The target is the TrpR-like protein YerC/YecD from Oscillospiraceae, possibly a single domain of it.

Target sequence: MQSVNSESLDRLYRVILQLKSIEECYDFFEDLCTIKELRDLSQRLDVAFLLDRGLSYQAVAGETGVSSATICRVKKCLDYGSGGYRRAIDRAGAPDEKGG

Starting minibinder sequence: SLERIRRLLEELGRLVERFAGRSSEPIDWAKMVYAAYLFDFENGKIQGKDEVIEVLEDAIETLRAQ

Modelled complex:
């Protein structure tokens, strides 16, 4: 079982909520994360967007190279999780706005 | 190990069979997990065995909660 200290998690979220521009996000997450960690986070979000568009598990794996376990977990969260992916996707729009 | 994954797939398969006539988002997710990993297991494509075990255990627990 994975458990994160809730006081530390609240602090992280409060700091994130204070970010006021995409530039501030780049600065903060580049300091906080390794390149690998950022890639992993962005890939999970990309998977969520692709699944929301109706792509099959196989199509998502082919496009992203993300592990099958990760795709399954993202699918679960998107379909009947906490609603976090759903809210983010609705607010941010589809990834294909980037010309994909 | 692959032996544990095989045992989890057998258990998950039995649960999927018990839910064969039912559909809901949790049930359908667990059925998809079973189908995907059964395919990968049969084709020797299992990678990240610890993560696979966790996902299979989650699918089993999901069906047992239904």
């Amino acid at each position: 079982m994975q458990s994160v200290n809730s006081e530390s998690l609240d602090r992280l979220y409060r700091v994130i909520l204070q970010l006021k521009s995409i530039e501030e996000c780049y600065d903060f997450f580049e300091d906080l994360c390794t390149i690998k960690e950022l890639r992993d986070l962005s890939q999970r979000l990309d998977v969520a967007f692709l699944l929301d568009r109706g792509l099959s598990y196989q199509a998502v794996a082919g496009e992203t190279g993300v592990s099958s376990a990760t795709i399954c977990r993202v699918k679960k969260c998107l379909d009947y999780g906490s609603g976090g992916y759903r809210r983010a996707i609705d607010r941010a729009g589809a990834p294909d706005e980037k010309g994909g | 190990s692959l032996e544990r994954i095989r045992r989890l797939l057998e258990e998950l398969g039995r649960l999927v069979e018990r839910f064969a006539g039912r559909s809901s988002e949790p049930i359908d997710w667990a059925k998809m997990v079973y189908a995907a990993y059964l395919f990968d297991f049969e084709n020797g494509k299992i990678q990240g065995k610890d993560e696979v075990i966790e996902v299979l255990e989650d699918a089993i627990e999901t069906l047992r909660a239904q």

All structures and binding effects described here are computed, not measured.

Q: The starting binder cannot be placed reliably on the target, so its Val33, in helix 2, has no known partner. Would Val33Met disrupt binding?

A: Yes, binding is predicted to suffer. The mutant's placement is also uncertain, so no contacts explain why.

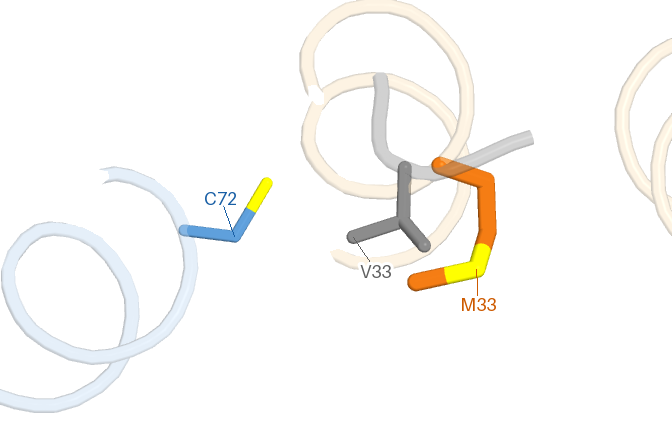
Val33Met with target Cys72, showing the old side chain in gray, the new in orange and target residues in blue. Throughout, dashed lines are the polar contacts of just the one model drawn; the description keeps to bonds found in a majority of the models.

Q: Binder Pro26, also in helix 2, likewise has no known partner. With Pro26Lys, how would the binder fare against the starting design?

A: Likely worse. There is still no dependable model of the complex to suggest a cause.

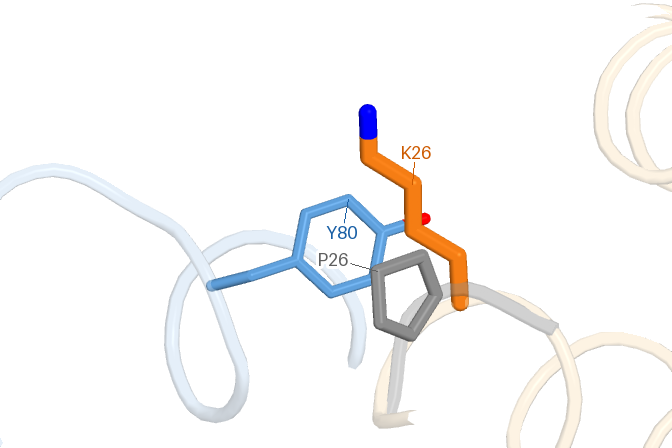
Pro26Lys with target Tyr80.

Q: The contacts of Met32, in the same helix, are also unknown. If the binder carried Met32Phe, would binding get stronger?

A: Yes, it is predicted to get much stronger. The binder now docks convincingly, with Phe32 nestled among target Leu51, Tyr57, Ile71, Cys72 and Lys75. A broad, rigid ring probably fills this mostly nonpolar pocket better than flexible methionine. This mutant becomes the current lead.

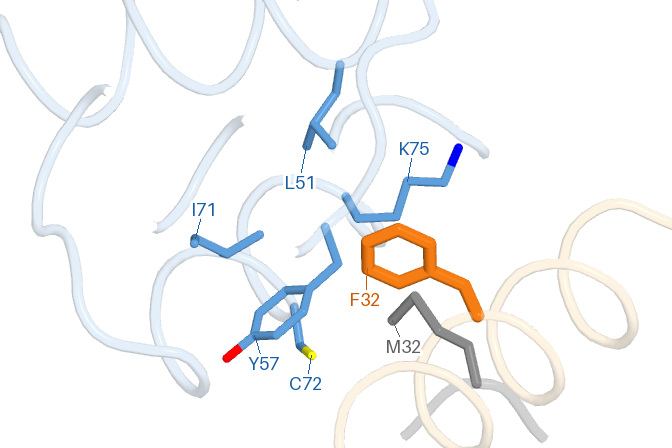
Met32Phe with target Leu51, Tyr57, Ile71, Cys72 and Lys75.

Q: Binder Glu54, in helix 3, forms a salt bridge with target Arg73. Would Glu54Asn disrupt binding?

A: Yes, severely, by the prediction. Asn54 finds no lasting partner, and binder Val55 leaves target Cys72. A shorter, neutral side chain presumably cannot hold the positive arginine.

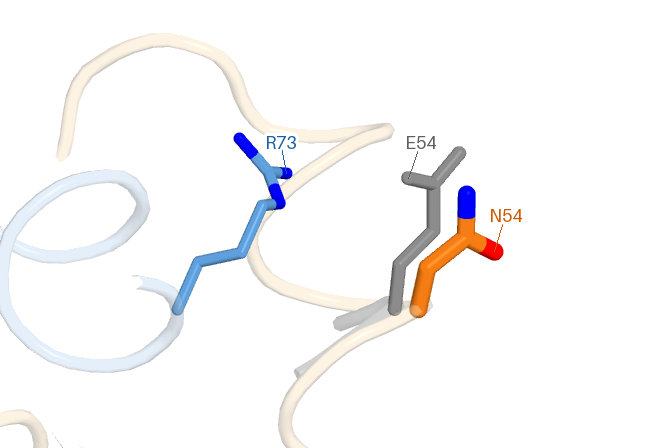
Glu54Asn with target Arg73.

Q: Binder Pro26 now rests against target Tyr80. Were the binder to carry Pro26Met, how would it compare with the current lead?

A: Likely far worse, and its docking becomes uncertain. Proline may offer a compact ring and a stiff backbone that methionine lacks.

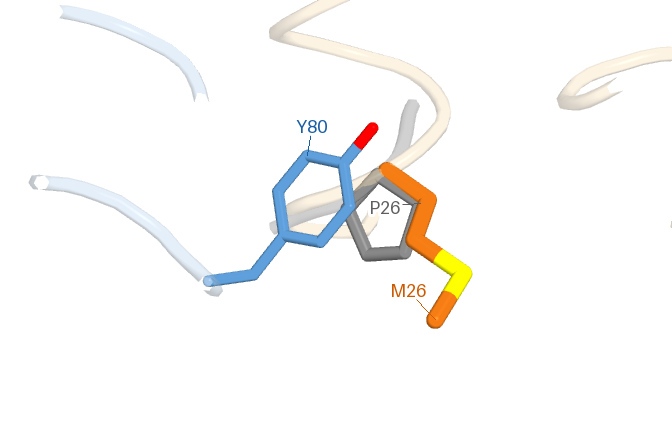
Pro26Met with target Tyr80.

Q: Binder Val52, in helix 3, only grazes target Ser68. Would Val52Thr make binding stronger?

A: Yes, stronger binding is predicted. Thr52 makes no persistent target contact, but binder Asp40 replaces binder Tyr37 as the hydrogen-bond partner of target Ser68. The benefit may therefore be indirect. This mutant is the new current lead.

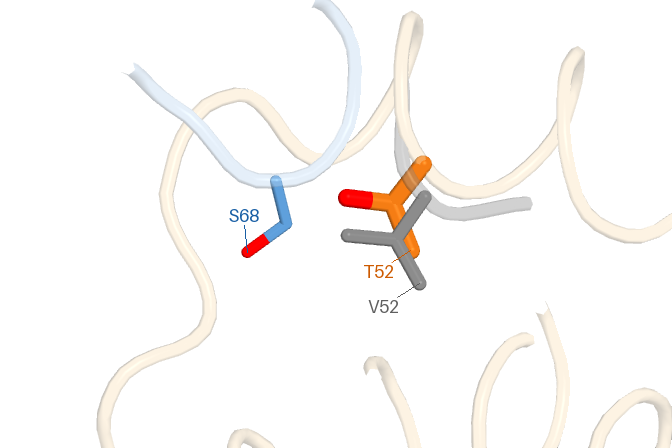
Val52Thr with target Ser68.

Q: Binder Phe32 occupies the pocket lined by target Leu51, Tyr57, Ile71, Cys72 and Lys75. Would Phe32Val disrupt binding?

A: Yes, predicted binding falls sharply, and the binder has no settled position. Valine is nonpolar but probably too short to fill the pocket.

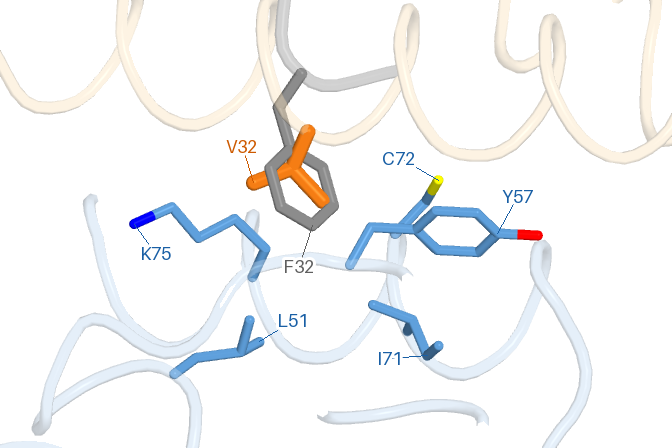
Phe32Val with target Leu51, Tyr57, Ile71, Cys72 and Lys75.

Q: Binder Tyr37, in helix 2, touches target Ser68 and Cys72 and hydrogen-bonds to the backbone of target Ala69. How would a Tyr37Phe mutant fare?

A: Likely on par with the current lead, which stays. Phe37 lies against target Ser68 and Ala69 without the hydrogen bond, suggesting that the hydroxyl adds little.

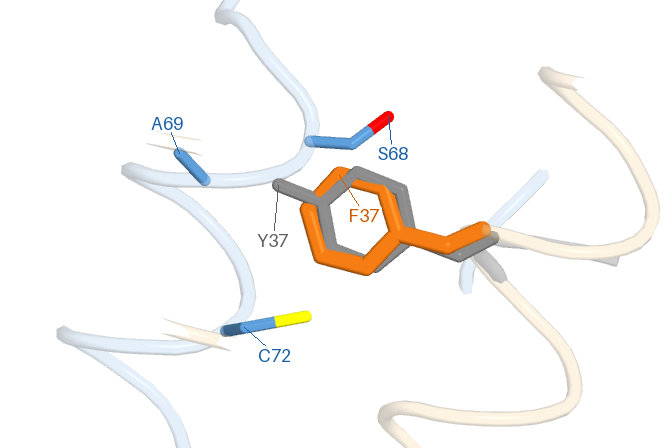
Tyr37Phe with target Ser68, Ala69 and Cys72.

Q: Binder Trp29, in helix 2, hydrogen-bonds to the backbone of target Cys72 and leans on target Lys75, Lys76 and Tyr80. Would Trp29Gln strengthen binding?

A: No, it is expected to weaken greatly instead, leaving no trustworthy placement. Glutamine can donate a hydrogen bond, but probably cannot replace the broad indole face against the lysine chains and tyrosine.

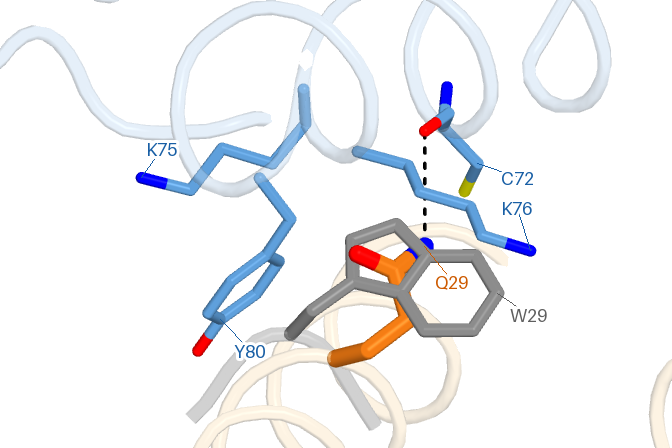
Trp29Gln with target Cys72, Lys75, Lys76 and Tyr80.

Q: Binder Pro26 still sits against target Tyr80. Would Pro26Gly disrupt binding?

A: Yes, modelled binding weakens. Gly26 hardly reaches the tyrosine. Since longer side chains also do poorly here, proline's shape and rigidity seem to count for more than size.

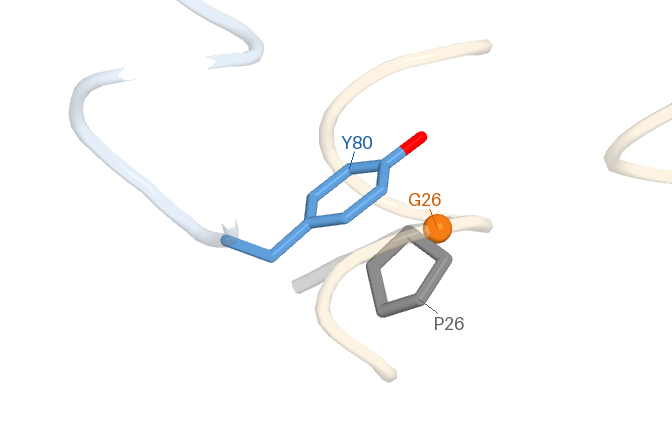
Pro26Gly with target Tyr80.

Q: Binder Asp40, in helix 2, lies against target Tyr57 and hydrogen-bonds to it and to target Ser68. How would an Asp40Glu mutant compare with the current lead?

A: Likely much worse, with no reliable docking. The charge is unchanged, so the extra carbon may push the carboxylate out of line with both partners.

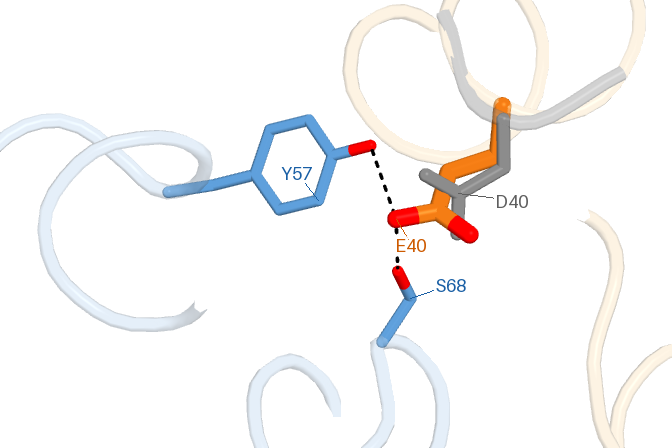
Asp40Glu with target Tyr57 and Ser68.

Q: Binder Ala36, in helix 2, touches target Tyr57. If the binder carried Ala36Lys, would binding get stronger?

A: No, a steep drop is predicted, and the binder's placement becomes doubtful. This snug spot probably has little room for a long, charged side chain.

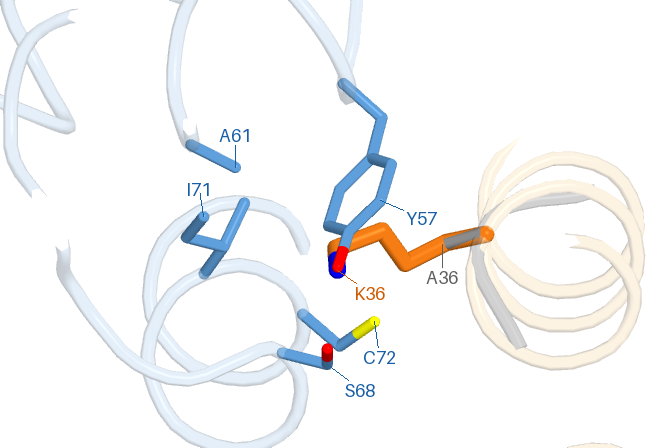
Ala36Lys laid onto the earlier design's pose, with target Tyr57, Ala61, Ser68, Ile71 and Cys72.

Q: Binder Glu25, in helix 2, touches target Tyr80, while binder Phe32 fills its pocket and Glu54 pairs with target Arg73. Would Glu25Gln, Phe32Gln and Glu54Leu together disrupt binding?

A: Yes, the computed loss is large. Gln25 keeps its contact and adds a hydrogen bond to the backbone of target Asp79, but Gln32 only brushes target Tyr57 and Lys75. Leu54 has no stable partner, and binder Asp40 lets go of target Tyr57. The vacated pocket and broken salt bridge are plausible causes, though their shares cannot be separated.

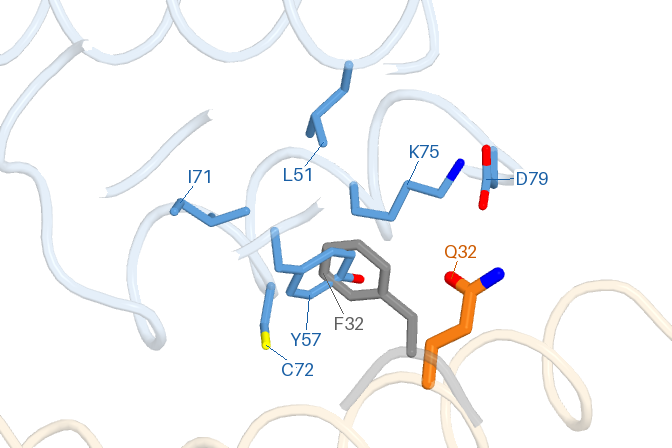
Phe32Gln with target Leu51, Tyr57, Ile71, Cys72, Lys75 and Asp79.

Q: Binder Glu25 touches target Tyr80, binder Tyr37 meets target Ser68, Ala69 and Cys72, and binder Asp58, in helix 3, pairs with target Lys76. How would the binder fare with Glu25Pro, Tyr37Val and Asp58Glu?

A: Likely better, and all three carry forward into the current lead. Pro25 stays against target Tyr80, Val37 just skims target Ser68, and Glu58 forms salt bridges with both target Arg73 and Lys76. Binder Gln47, in a loop, gains contact with target Ser67 and a hydrogen bond to the backbone of target Gly65, while binder Val55 loses target Cys72. Glutamate's longer reach may help, but no single change can be credited.

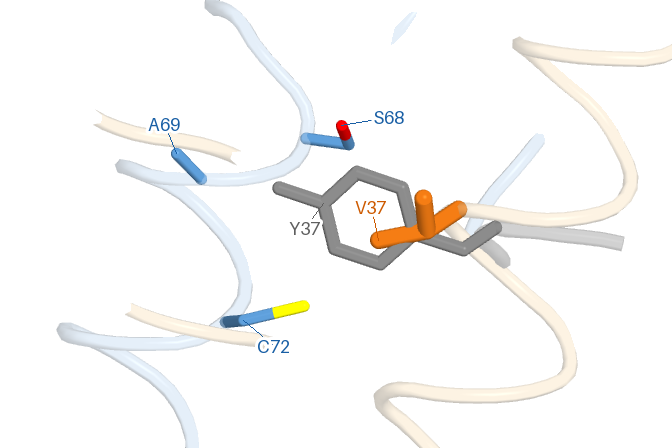
Tyr37Val with target Ser68, Ala69 and Cys72.

Q: Binder Pro25 and Pro26 both touch target Tyr80, and binder Asp40 hydrogen-bonds to target Tyr57 and Ser68. Would Pro25Tyr, Pro26Trp and Asp40Ile together strengthen binding?

A: No, it is predicted to be far weaker, with no dependable pose. Isoleucine cannot make those hydrogen bonds, and bulky aromatics may fit poorly where the prolines sat. Any of the three could contribute.

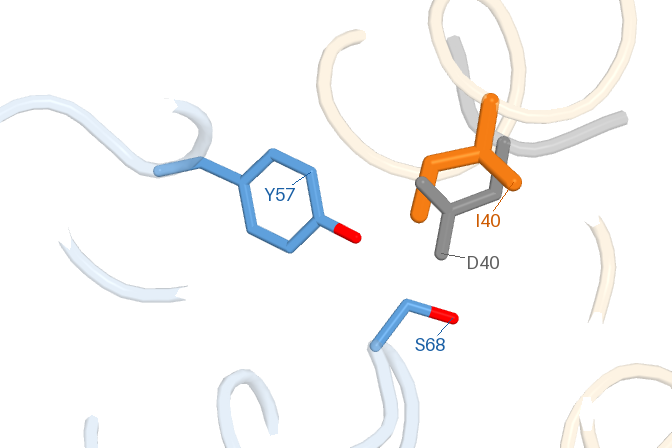
Asp40Ile with target Tyr57 and Ser68.

Q: Binder Phe32 sits in its pocket, Gln47 engages target Gly65 and Ser67, and binder Thr62, in helix 3, grazes target Tyr80. Would Phe32Glu, Gln47Lys and Thr62Val together disrupt binding?

A: Yes, heavily, according to the prediction. Lys47 and Val62 keep their predecessors' contacts. Glu32 hydrogen-bonds to target Tyr57 and pairs with target Lys75, but lies near the like charge of target Asp79. Binder Glu51 gains a hydrogen bond to target Ser67, while binder Trp29 and Asp40 lose target Lys75 and Tyr57, respectively. The new polar contacts probably cannot repay the lost nonpolar packing, though the changes are not separated here.

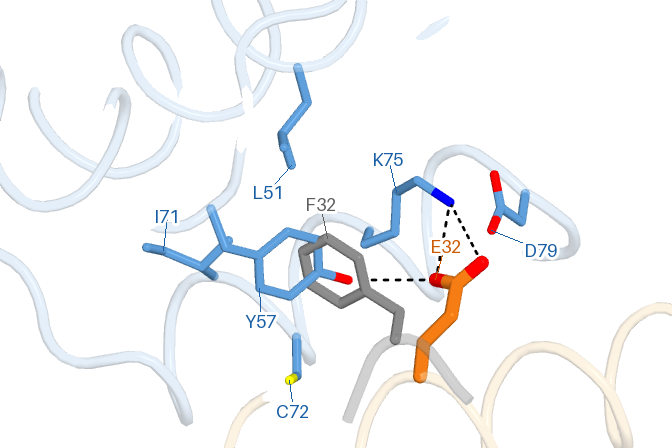
Phe32Glu with target Leu51, Tyr57, Ile71, Cys72, Lys75 and Asp79.

Q: Binder Val37 makes only light contact with target Ser68. Were the binder to carry Val37Ile, how would it fare?

A: Likely level with the current lead, which is kept. Ile37 brushes target Ser68 and Cys72, and binder Val55 gains contact with target Cys72 and Arg73. These additions apparently matter little.

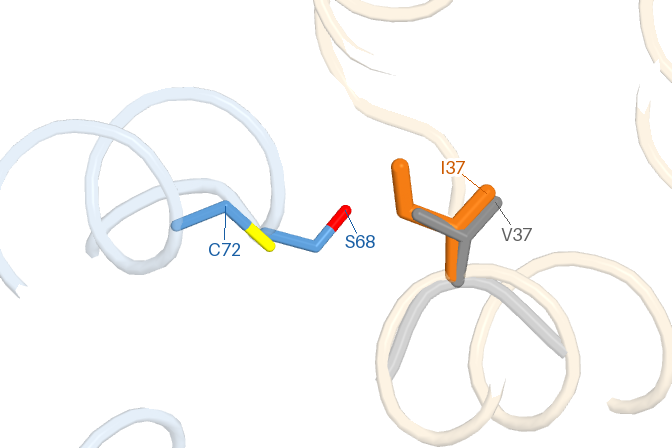
Val37Ile with target Ser68 and Cys72.

Q: Binder Ala36 still rests on target Tyr57. Would Ala36Ile make binding stronger?

A: No, it is predicted to weaken instead. Ile36 reaches target Tyr57, Ser68 and Cys72, and binder Glu58 presses closer to target Lys76. However, binder Phe32 loses target Tyr57, binder Phe39 loses target Gln58, and binder Gln47 loses its hydrogen bond to target Gly65. The added bulk seems to displace neighbouring contacts.

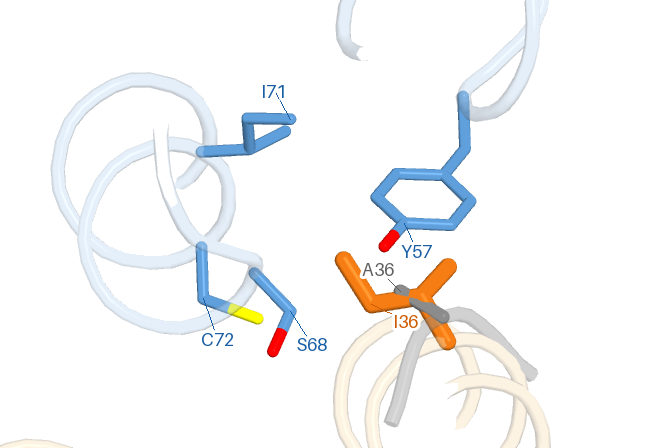
Ala36Ile with target Tyr57, Ser68, Ile71 and Cys72.

The best design overall carries Glu25Pro, Met32Phe, Tyr37Val, Val52Thr and Asp58Glu. It has a confidently modelled interface and is predicted to bind far better than the start.

Final sequence: SLERIRRLLEELGRLVERFAGRSSPPIDWAKFVYAAVLFDFENGKIQGKDETIEVLEEAIETLRAQ

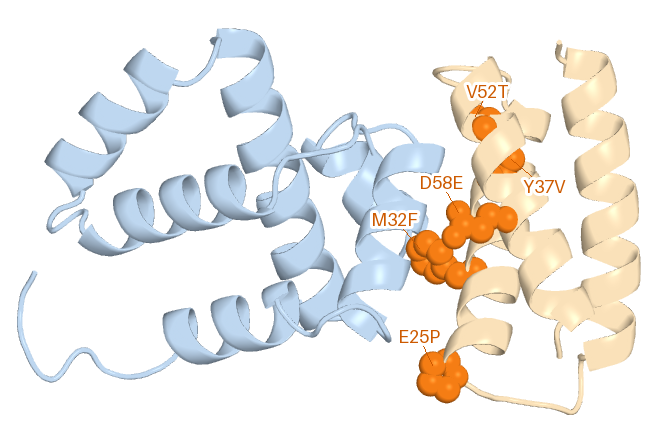
The final complex, with the target pale blue, the binder pale orange and side chains that differ from the start as orange spheres.

The predictions favor an interface built mainly on binder helix 2. Phe32 supplies a large nonpolar ring for the pocket formed by target Leu51, Tyr57, Ile71, Cys72 and Lys75, and binder Trp29 spreads across target Lys75, Lys76 and Tyr80. They also favor a rigid proline at binder position 26, a small residue at 36, and a short aspartate at 40 for target Tyr57 and Ser68.

On helix 3, acidic side chains suit target Arg73 and Lys76. Glu58 bridges both in the final model, and Glu54 is worth retaining although its earlier salt bridge is no longer evident. Binder Pro25, Val33, Phe39, Gln47 and Val55 complete the interface, Thr52 seems to help indirectly, and position 37 appears tolerant. The predictions argue against small or polar residues at binder position 32, bulk at 36, a longer side chain at 40, and giving up Pro26 or Trp29.